# A nanobody on the acidic and proline-rich face of an 8-oxo-dGTP diphosphatase

The surface covered here is a patch of loops and helix, with a strand edge beside it. It mixes acidic side chains with an arginine, several prolines and small nonpolar residues, so a binder meets both charge and grease. It belongs to the 8-oxo-dGTP diphosphatase of Magnetococcaceae, shown as a sequence that may be one domain of the protein. Enzymes of this kind clear oxidized nucleotides from the cell's supply. The binder is a nanobody, a single antibody domain that makes contact mainly through its three variable loops (CDRs).

Every structure and every ranking below is computed; they express how good an interface is predicted to be, and no experiment stands behind them.

Target sequence: MSAGGAGKPLLLVSAALIEDAAGRVLLTQRKPRAHLPLCWEFPGGKVEAGETPEAALMREMREEVGIEIADLKPWRFVSHDYATFHLLMPLFSCRIASGEPQALDVHAVAWFERDQLRALDWPPADEPLLEALLAQ

Starting nanobody sequence: DVQLVESGGGVVQPGGSLRLSCVASGYAFSLLQMGWYRQAPGKEREKVAHIYILGSTYYADSAKGRFTISRDESKNTVYLQMNSLRPEDTAAYYCRAMSSLDGEIYWGQGTLVTVSS

Predicted structure:
Amino acid sequence: MSAGGAGKPLLLVSAALIEDAAGRVLLTQRKPRAHLPLCWEFPGGKVEAGETPEAALMREMREEVGIEIADLKPWRFVSHDYATFHLLMPLFSCRIASGEPQALDVHAVAWFERDQLRALDWPPADEPLLEALLAQ
Amino acid sequence: DVQLVESGGGVVQPGGSLRLSCVASGYAFSLLQMGWYRQAPGKEREKVAHIYILGSTYYADSAKGRFTISRDESKNTVYLQMNSLRPEDTAAYYCRAMSSLDGEIYWGQGTLVTVSS
């Protein structure tokens, strides 16, 4: 229980694994003044009160990237202990149902070939997901 | 705070080898992702090699097959073994660390590598 006297908040974030027909992966870049500035990451955002992780992810994809997603299936999750919060992040595989990705509330959005992924700066929490993706 | 001290730079002929070292202190070394960057005069700093906490590595196309990044936990040191050096490898080489606990980025002061005949 995160509230059991430790004081460090639990942060629940939903994230998406979106691939195109060529096997490229859609990523978003964090803003310069955010925690982990300018890192590239799987698209997503915080789950708000009253949301399921799936509903939060659909909302975040519309708000941040301008796309509708469908066929969400749980794939992986991470648990990572940052200095000021503990992160729990389910990752869903999904597809784009409509729209073209745009950087609406992120620094950038782009498609990457799998051999380009390790060149990017990743948040420490995402390392296990990156390795799992590349092992497929 | 993390402190990074590079060494091992110098002047070498084309085809030669150098091993750069970067000693990290002030933080648990096992919680640092480590990398090597370089900056030639008049150019932007570029990533050369990176080693993740889980042990996988990245190399820029210009470095693949010639450079090897490695780490020695007992010495809190990351290395860049540079073989088959070329004049275009001439640059200041910088060690970089990223903390897994706070995501902070730390840089060393750099070490100069000059490849000339």

Residues are numbered sequentially along each chain, not by an antibody scheme. In the starting model, the binder's Lys47 and Arg96 both form salt bridges with the target's Asp121. CDR2 lies along the target's Arg118, Glu127 and Glu131, while CDR3 reaches Pro124, His80 and Ala83. Each step makes one mutation in the baseline, the best design so far.

## p.Tyr52Glu

Tyr52 sits in CDR2. Its side chain hydrogen-bonds to the backbone of the target's Arg118, and its ring rests against the target's Glu127 and Leu130. The mutation puts a carboxylate there.

With p.Tyr52Glu, the binder likely ranks far below the baseline, which stays as it is. The model finds no placement for Glu52 that it trusts. A likely reason is charge: the new side chain brings a negative group close to the target's Glu127, which is also negative.

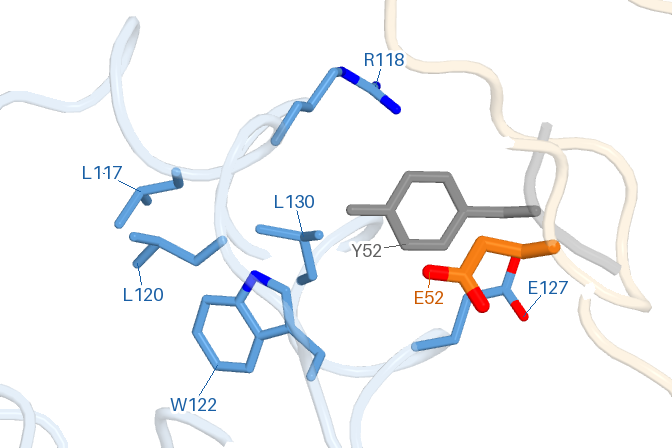
Close-up of p.Tyr52Glu, with the old side chain in gray, the new one in orange and the target's residues, including Arg118, Glu127 and Leu130, in blue. Each close-up shows one of several predicted models, with close polar atoms joined by dashes; the text follows the consensus of the predictions, so the two can differ.

## p.Tyr52Arg

The same tyrosine, with the same contacts to Arg118, Glu127 and Leu130 of the target, is now replaced by a long, positively charged side chain.

If the binder takes on p.Tyr52Arg, its engagement with the target will likely be impaired, so the baseline is kept. Arg52 has no reliable modelled position. Although the target's Glu127 could attract it, the target's Arg118 is also close, and a charged chain is probably a poor substitute for a ring against Leu130.

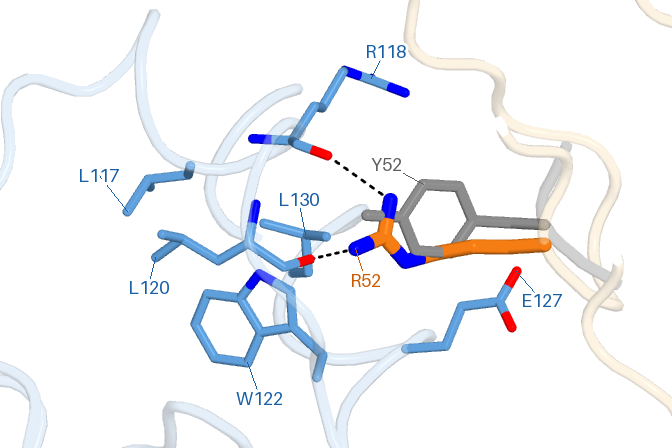
Close-up of p.Tyr52Arg beside the target's Arg118, Glu127 and Leu130.

## p.Leu54Tyr

Leu54, also in CDR2, hydrogen-bonds through its backbone to the target's Glu127 and lays its side chain against the same residue. The mutation exchanges a compact aliphatic group for a large phenol.

Consider p.Leu54Tyr, which tends to worsen binding in these predictions; the baseline does not change. The modelled contacts of Tyr54 are too uncertain to read. Size is the simplest inference, since the space that holds leucine may not admit a bulky ring.

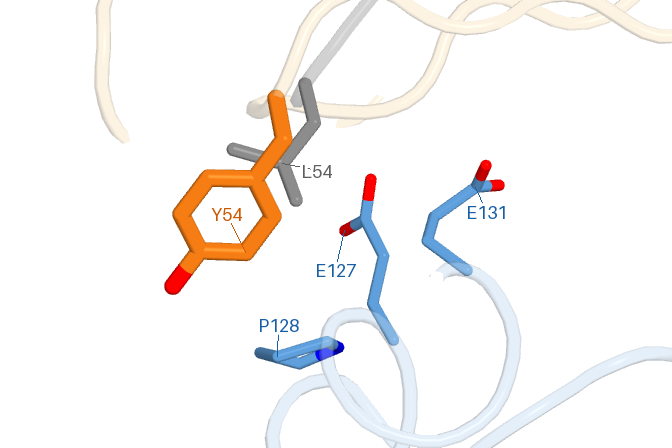
Close-up of p.Leu54Tyr beside the target's Glu127, Pro128 and Glu131.

## p.Arg96Gln

Arg96 opens CDR3 and forms a salt bridge with the target's Asp121. Glutamine is still polar but carries no charge.

Benchmarked against the baseline, the p.Arg96Gln variant is predicted to rank far lower for binding, and it is set aside. No dependable pose emerges for Gln96. The loss of positive charge opposite Asp121 is the probable cause, and the binder's Lys47, which pairs with the same aspartate, does not appear to make up for it.

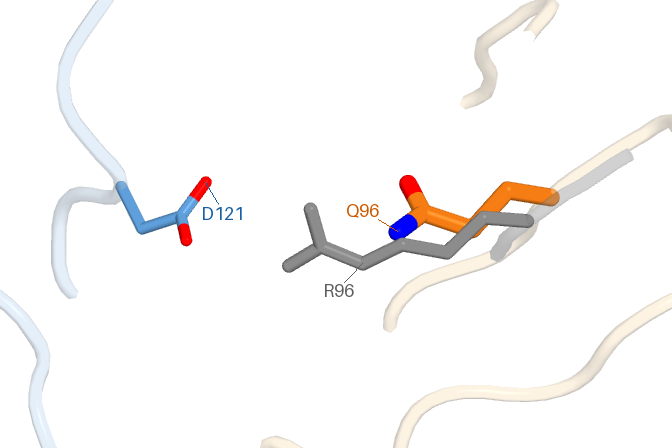
Close-up of p.Arg96Gln beside the target's Asp121.

## p.Leu54Phe

Leu54 is mutated again, from the same baseline, where it holds the target's Glu127 by a backbone hydrogen bond and by side-chain packing. Phenylalanine is aromatic like tyrosine but has no hydroxyl.

The p.Leu54Phe variant is likely to bind the target less avidly than the baseline, which remains in place. Phe54 cannot be positioned with confidence. Because this ring has no polar group, the result fits the idea that bulk, more than polarity, is the difficulty here.

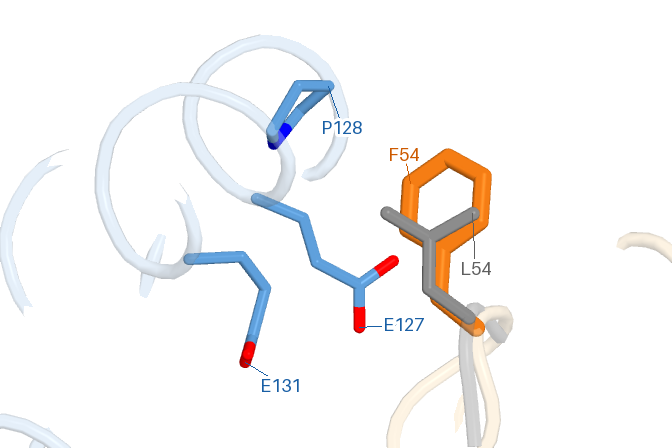
Close-up of p.Leu54Phe beside the target's Glu127, Pro128 and Glu131.

## p.Tyr58Leu

Tyr58, at the far end of CDR2, lies against the target's Arg118 and Ala119. Leucine keeps a nonpolar side chain but gives up the ring and its hydroxyl.

With p.Tyr58Leu, the binder likely ranks far below the baseline, which is retained. The model offers no trustworthy contacts for Leu58. Presumably the broad face of an aromatic ring covers Arg118 and Ala119 better than a smaller aliphatic group can.

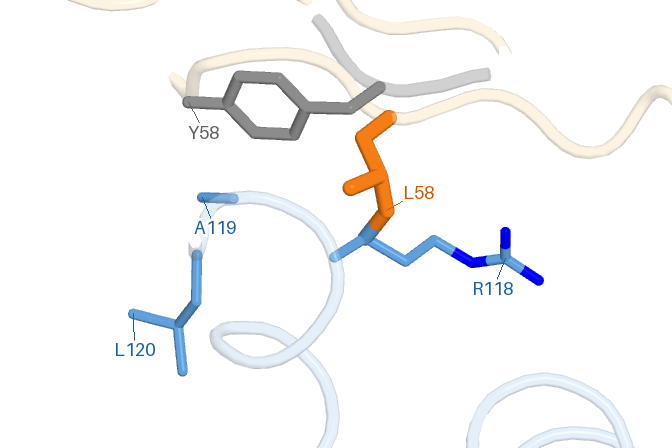
Close-up of p.Tyr58Leu beside the target's Arg118, Ala119 and Leu120.

## p.Ser100Asn

Ser100 in CDR3 hydrogen-bonds through its backbone to the target's His80 and touches the target's Pro124. Asparagine is larger and also polar.

If the binder takes on p.Ser100Asn, its engagement with the target will likely be preserved, neither gaining nor losing much, so the baseline is not replaced. Asn100 keeps both contacts. That is reasonable, since the hydrogen bond belongs to the backbone and one polar side chain has replaced another.

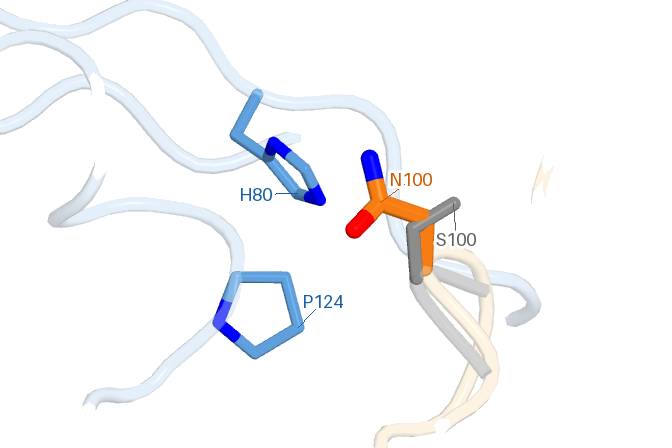
Close-up of p.Ser100Asn beside the target's His80 and Pro124.

## p.Ser56Tyr

Ser56 in CDR2 hydrogen-bonds to the target's Glu131. Tyrosine also carries a hydroxyl, but at the end of a much larger side chain.

Consider p.Ser56Tyr, which tends to worsen binding as modelled; the baseline holds. Where Tyr56 would sit is left unresolved. As a hydroxyl is still present, the added bulk is the likelier problem.

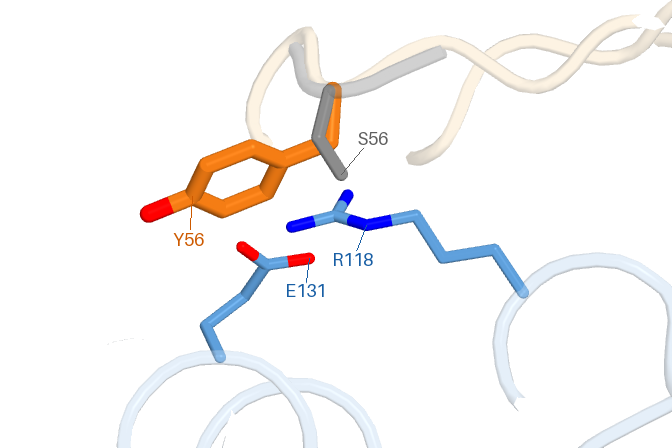
Close-up of p.Ser56Tyr, the variant laid onto the earlier design's pose, beside the target's Arg118 and Glu131.

## p.Asp102Trp

Asp102 in CDR3 makes only slight contact with the target's His35 and Ala83. The mutation replaces a small acidic side chain with the largest aromatic one.

Benchmarked against the baseline, the p.Asp102Trp variant is predicted to rank lower for binding, and the baseline carries on. The model cannot fix Trp102 in a convincing position. So large a group may simply not fit where the old residue had so little contact.

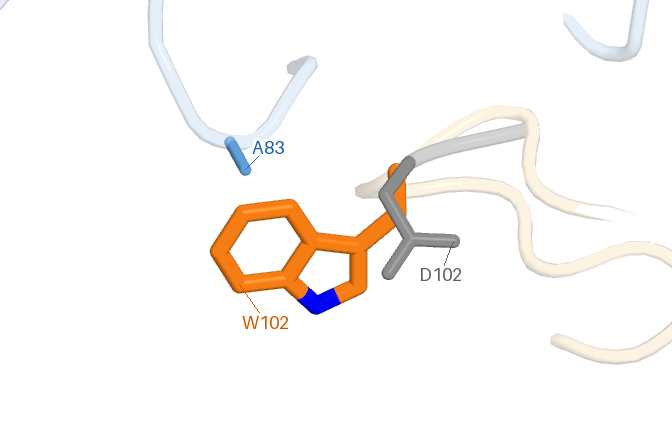
Close-up of p.Asp102Trp beside the target's Ala83.

## p.Asp102Ile

The same lightly engaged aspartate, near the target's His35 and Ala83, now becomes a mid-sized nonpolar residue.

The p.Asp102Ile variant is likely to bind the target about as well as the baseline, which therefore stays. Residue 102 now hydrogen-bonds through its backbone to the target's His35, and the binder's Met98 gains packing against the target's Cys39. These additions bring no predicted benefit, and the contacts do not show why.

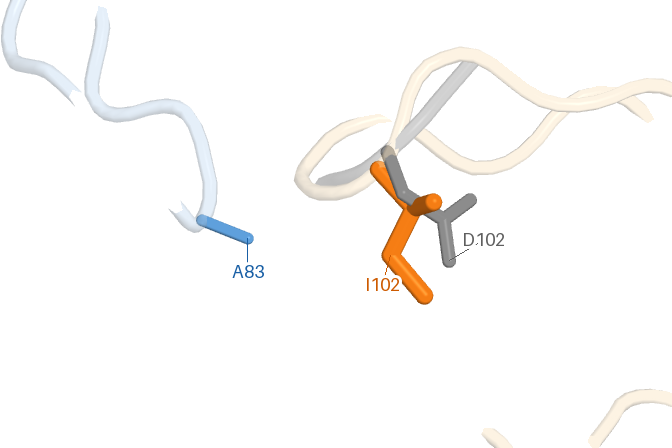
Close-up of p.Asp102Ile beside the target's Ala83.

## p.Tyr52Val

Back at Tyr52, with its side-chain hydrogen bond to the backbone of the target's Arg118 and its packing on Glu127 and Leu130, the mutation brings in a small, uncharged, nonpolar residue.

With p.Tyr52Val, the binder likely ranks below the baseline, which is unchanged. Val52 has no pose worth relying on. Charge cannot be blamed this time; a short side chain probably leaves much of the surface that the ring had covered exposed.

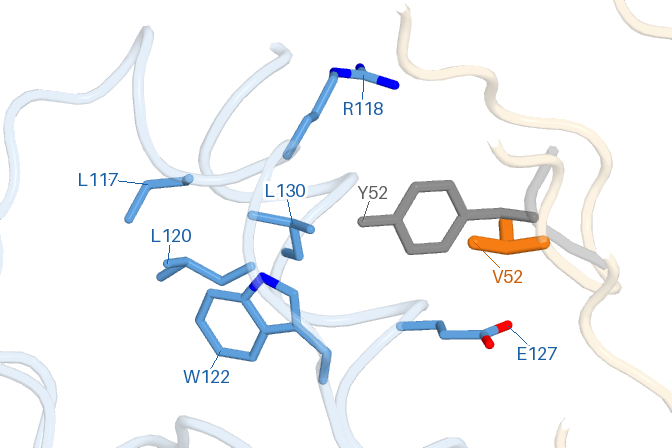
Close-up of p.Tyr52Val beside the target's Arg118, Glu127 and Leu130.

## p.Ser100Ala

Ser100 again starts with its backbone hydrogen bond to the target's His80 and its contact with Pro124. Alanine removes only the hydroxyl.

If the binder takes on p.Ser100Ala, its engagement with the target will likely be enhanced, and this variant becomes the new baseline. Ala100 keeps both contacts. Elsewhere, the binder's Gln33 now hydrogen-bonds to the backbone of the target's Trp122 and packs on Glu127, and Tyr52 adds a hydrogen bond to the backbone of Leu120. A nonpolar methyl group may suit Pro124 better than a hydroxyl does.

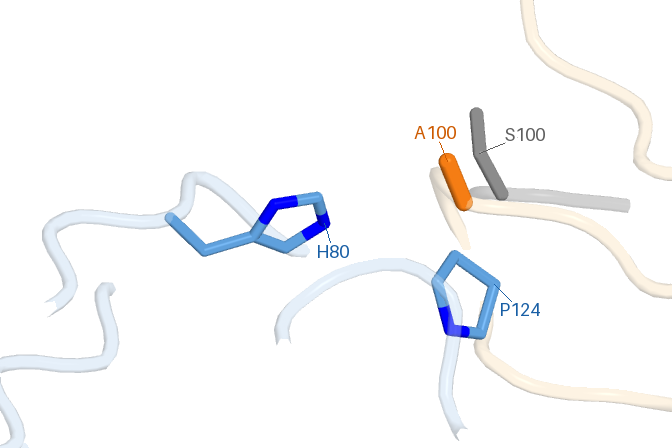
Close-up of p.Ser100Ala beside the target's His80 and Pro124.

## p.Leu54Phe, a second time

This mutation returns on the Ala100 baseline. Leu54 still hydrogen-bonds through its backbone to the target's Glu127, and it now packs on both Glu127 and Pro128.

Consider p.Leu54Phe in this setting, which tends to worsen binding by a large predicted margin; the Ala100 design remains the baseline. Again Phe54 lacks a credible placement. The same inference about size applies, perhaps more strongly now that leucine is in closer contact.

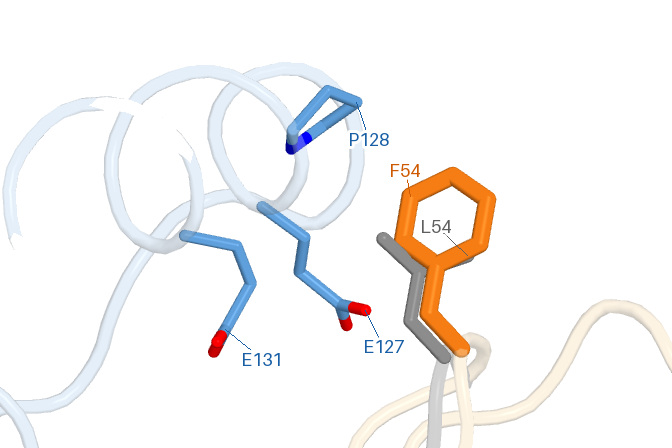
Close-up of p.Leu54Phe on the Ala100 design, beside the target's Glu127, Pro128 and Glu131.

## p.Leu101Tyr

Leu101 in CDR3 pairs backbone to backbone with the target's Ala83 and packs on the same residue. Tyrosine adds a ring and a hydroxyl.

Benchmarked against the baseline, the p.Leu101Tyr variant is predicted to rank higher for binding, and it is carried forward. Tyr101 makes the same modelled contacts as leucine, so they do not explain the gain. A larger aromatic surface beside Ala83 is a possible reason, but no more than that.

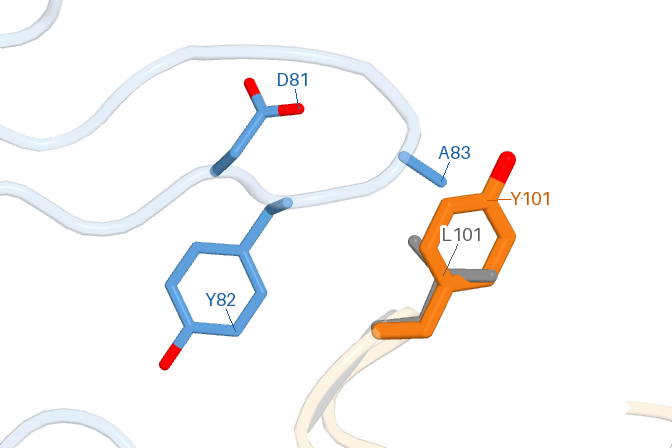
Close-up of p.Leu101Tyr beside the target's Asp81, Tyr82 and Ala83.

## p.Ala100Thr

Ala100 holds the target's His80 through its backbone and rests on Pro124. Threonine restores a hydroxyl and adds a methyl group.

The p.Ala100Thr variant is likely to bind the target far less avidly than the baseline, which is kept. Thr100 retains both contacts, and the binder's Tyr101 even gains a hydrogen bond to the target's Lys8 and packing on Asp81 and Tyr82. Against that, the contacts Gln33 had made with Trp122 and Glu127 vanish, as does Tyr52's hydrogen bond to Leu120. Returning polarity beside Pro124 may contribute, though it hardly accounts for so large a drop.

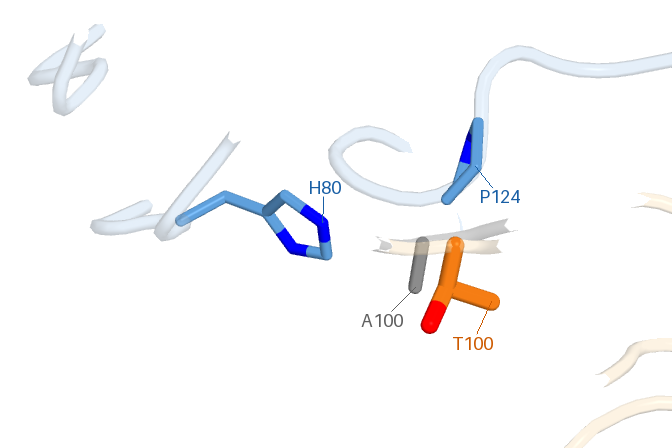
Close-up of p.Ala100Thr beside the target's His80 and Pro124.

## p.Tyr58Ile

Tyr58 still packs on the target's Arg118 and Ala119. Isoleucine, like leucine, is aliphatic and smaller than tyrosine.

With p.Tyr58Ile, the binder likely ranks far below the baseline, which stands. Ile58 does touch Arg118 and Ala119, while the neighboring Ile53 of the binder loses its packing on the target's Glu127. The loss of the aromatic ring is the probable common factor with leucine.

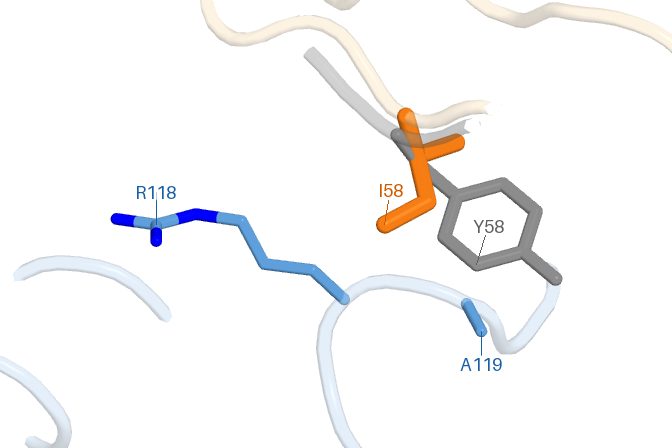
Close-up of p.Tyr58Ile beside the target's Arg118 and Ala119.

## p.Tyr52Phe

In the current baseline, Tyr52 hydrogen-bonds through its side chain to the backbones of the target's Arg118 and Leu120, and packs on Arg118, Trp122, Glu127 and Leu130. Phenylalanine keeps the ring but cannot make those hydrogen bonds.

If the binder takes on p.Tyr52Phe, its engagement with the target will likely be enhanced, and the variant becomes the baseline. Both hydrogen bonds go, while all four packing contacts remain. The hydroxyl perhaps costs more to strip of water than its hydrogen bonds return.

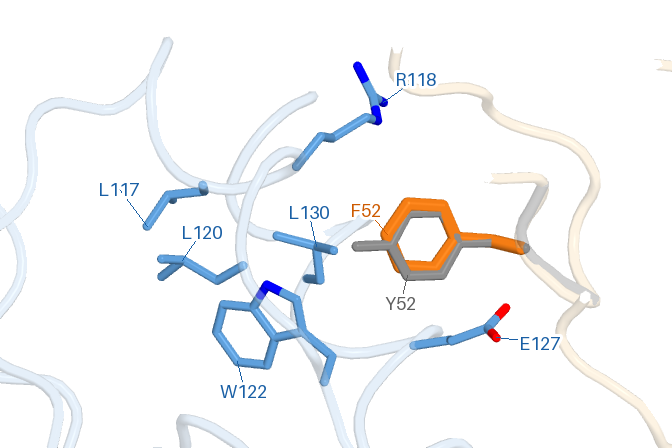
Close-up of p.Tyr52Phe beside the target's Arg118, Trp122, Glu127 and Leu130.

## p.Ser56Gly

Ser56 now hydrogen-bonds to the target's Arg118 and Glu131 and packs on Arg118. Glycine removes the side chain altogether.

Consider p.Ser56Gly, which tends to leave binding alone in the prediction, so the Phe52 design remains the baseline. Gly56 keeps only a faint contact with Arg118, but the binder's Leu54 gains packing on Glu131, which may offset the loss.

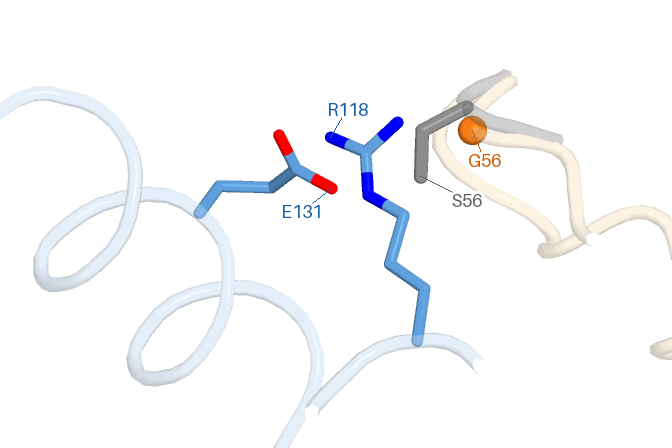
Close-up of p.Ser56Gly beside the target's Arg118 and Glu131.

## The resulting design

The best design overall carries p.Tyr52Phe + p.Ser100Ala + p.Leu101Tyr. It is predicted to rank far above the starting nanobody, and its modelled interface is a confident one.

Final nanobody sequence: DVQLVESGGGVVQPGGSLRLSCVASGYAFSLLQMGWYRQAPGKEREKVAHIFILGSTYYADSAKGRFTISRDESKNTVYLQMNSLRPEDTAAYYCRAMSAYDGEIYWGQGTLVTVSS

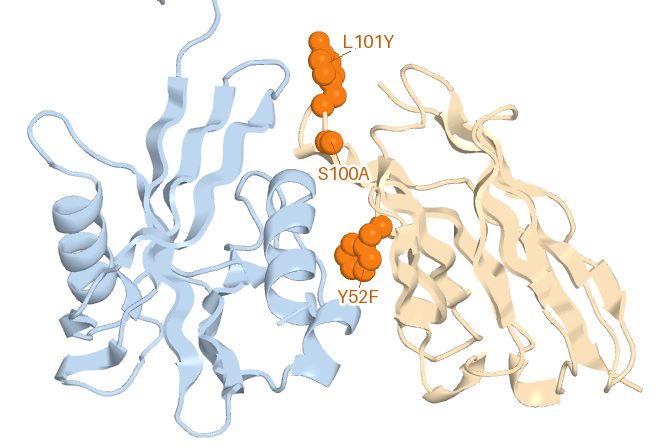
The whole final complex, with the target in pale blue, the binder in pale orange and the side chains that differ from the start as orange spheres.

## What this target wants from a binder

The predictions favor an aromatic, uncharged side chain at binder position 52, over the target's Arg118, Trp122, Glu127 and Leu130. Phenylalanine outranks tyrosine there, while glutamate, arginine and valine all fall short. Position 58 also favors its aromatic residue, tyrosine, against Arg118 and Ala119; leucine and isoleucine both cost a great deal.

Between them, position 54 favors leucine beside Glu127 and Pro128, and the larger rings of phenylalanine and tyrosine are best avoided. Position 56 accepts serine or glycine but not tyrosine, so its hydrogen bonds seem dispensable and its small size does not.

Opposite Asp121, the predictions favor a positive charge at position 96, where neutral glutamine does badly. Lys47 pairs with the same aspartate, but its importance is untested.

At position 100, beside Pro124, alanine is favored. Serine and asparagine rank level with each other, and threonine is a poor replacement for alanine, for reasons that remain partly open. Tyrosine is favored over leucine at 101, near Ala83, also without a clear explanation from the contacts. Position 102 tolerates aspartate or isoleucine but not bulky tryptophan.

Taken together, the predictions favor rings at 52 and 58, a positive charge facing Asp121, and compact residues at 54, 56 and 100.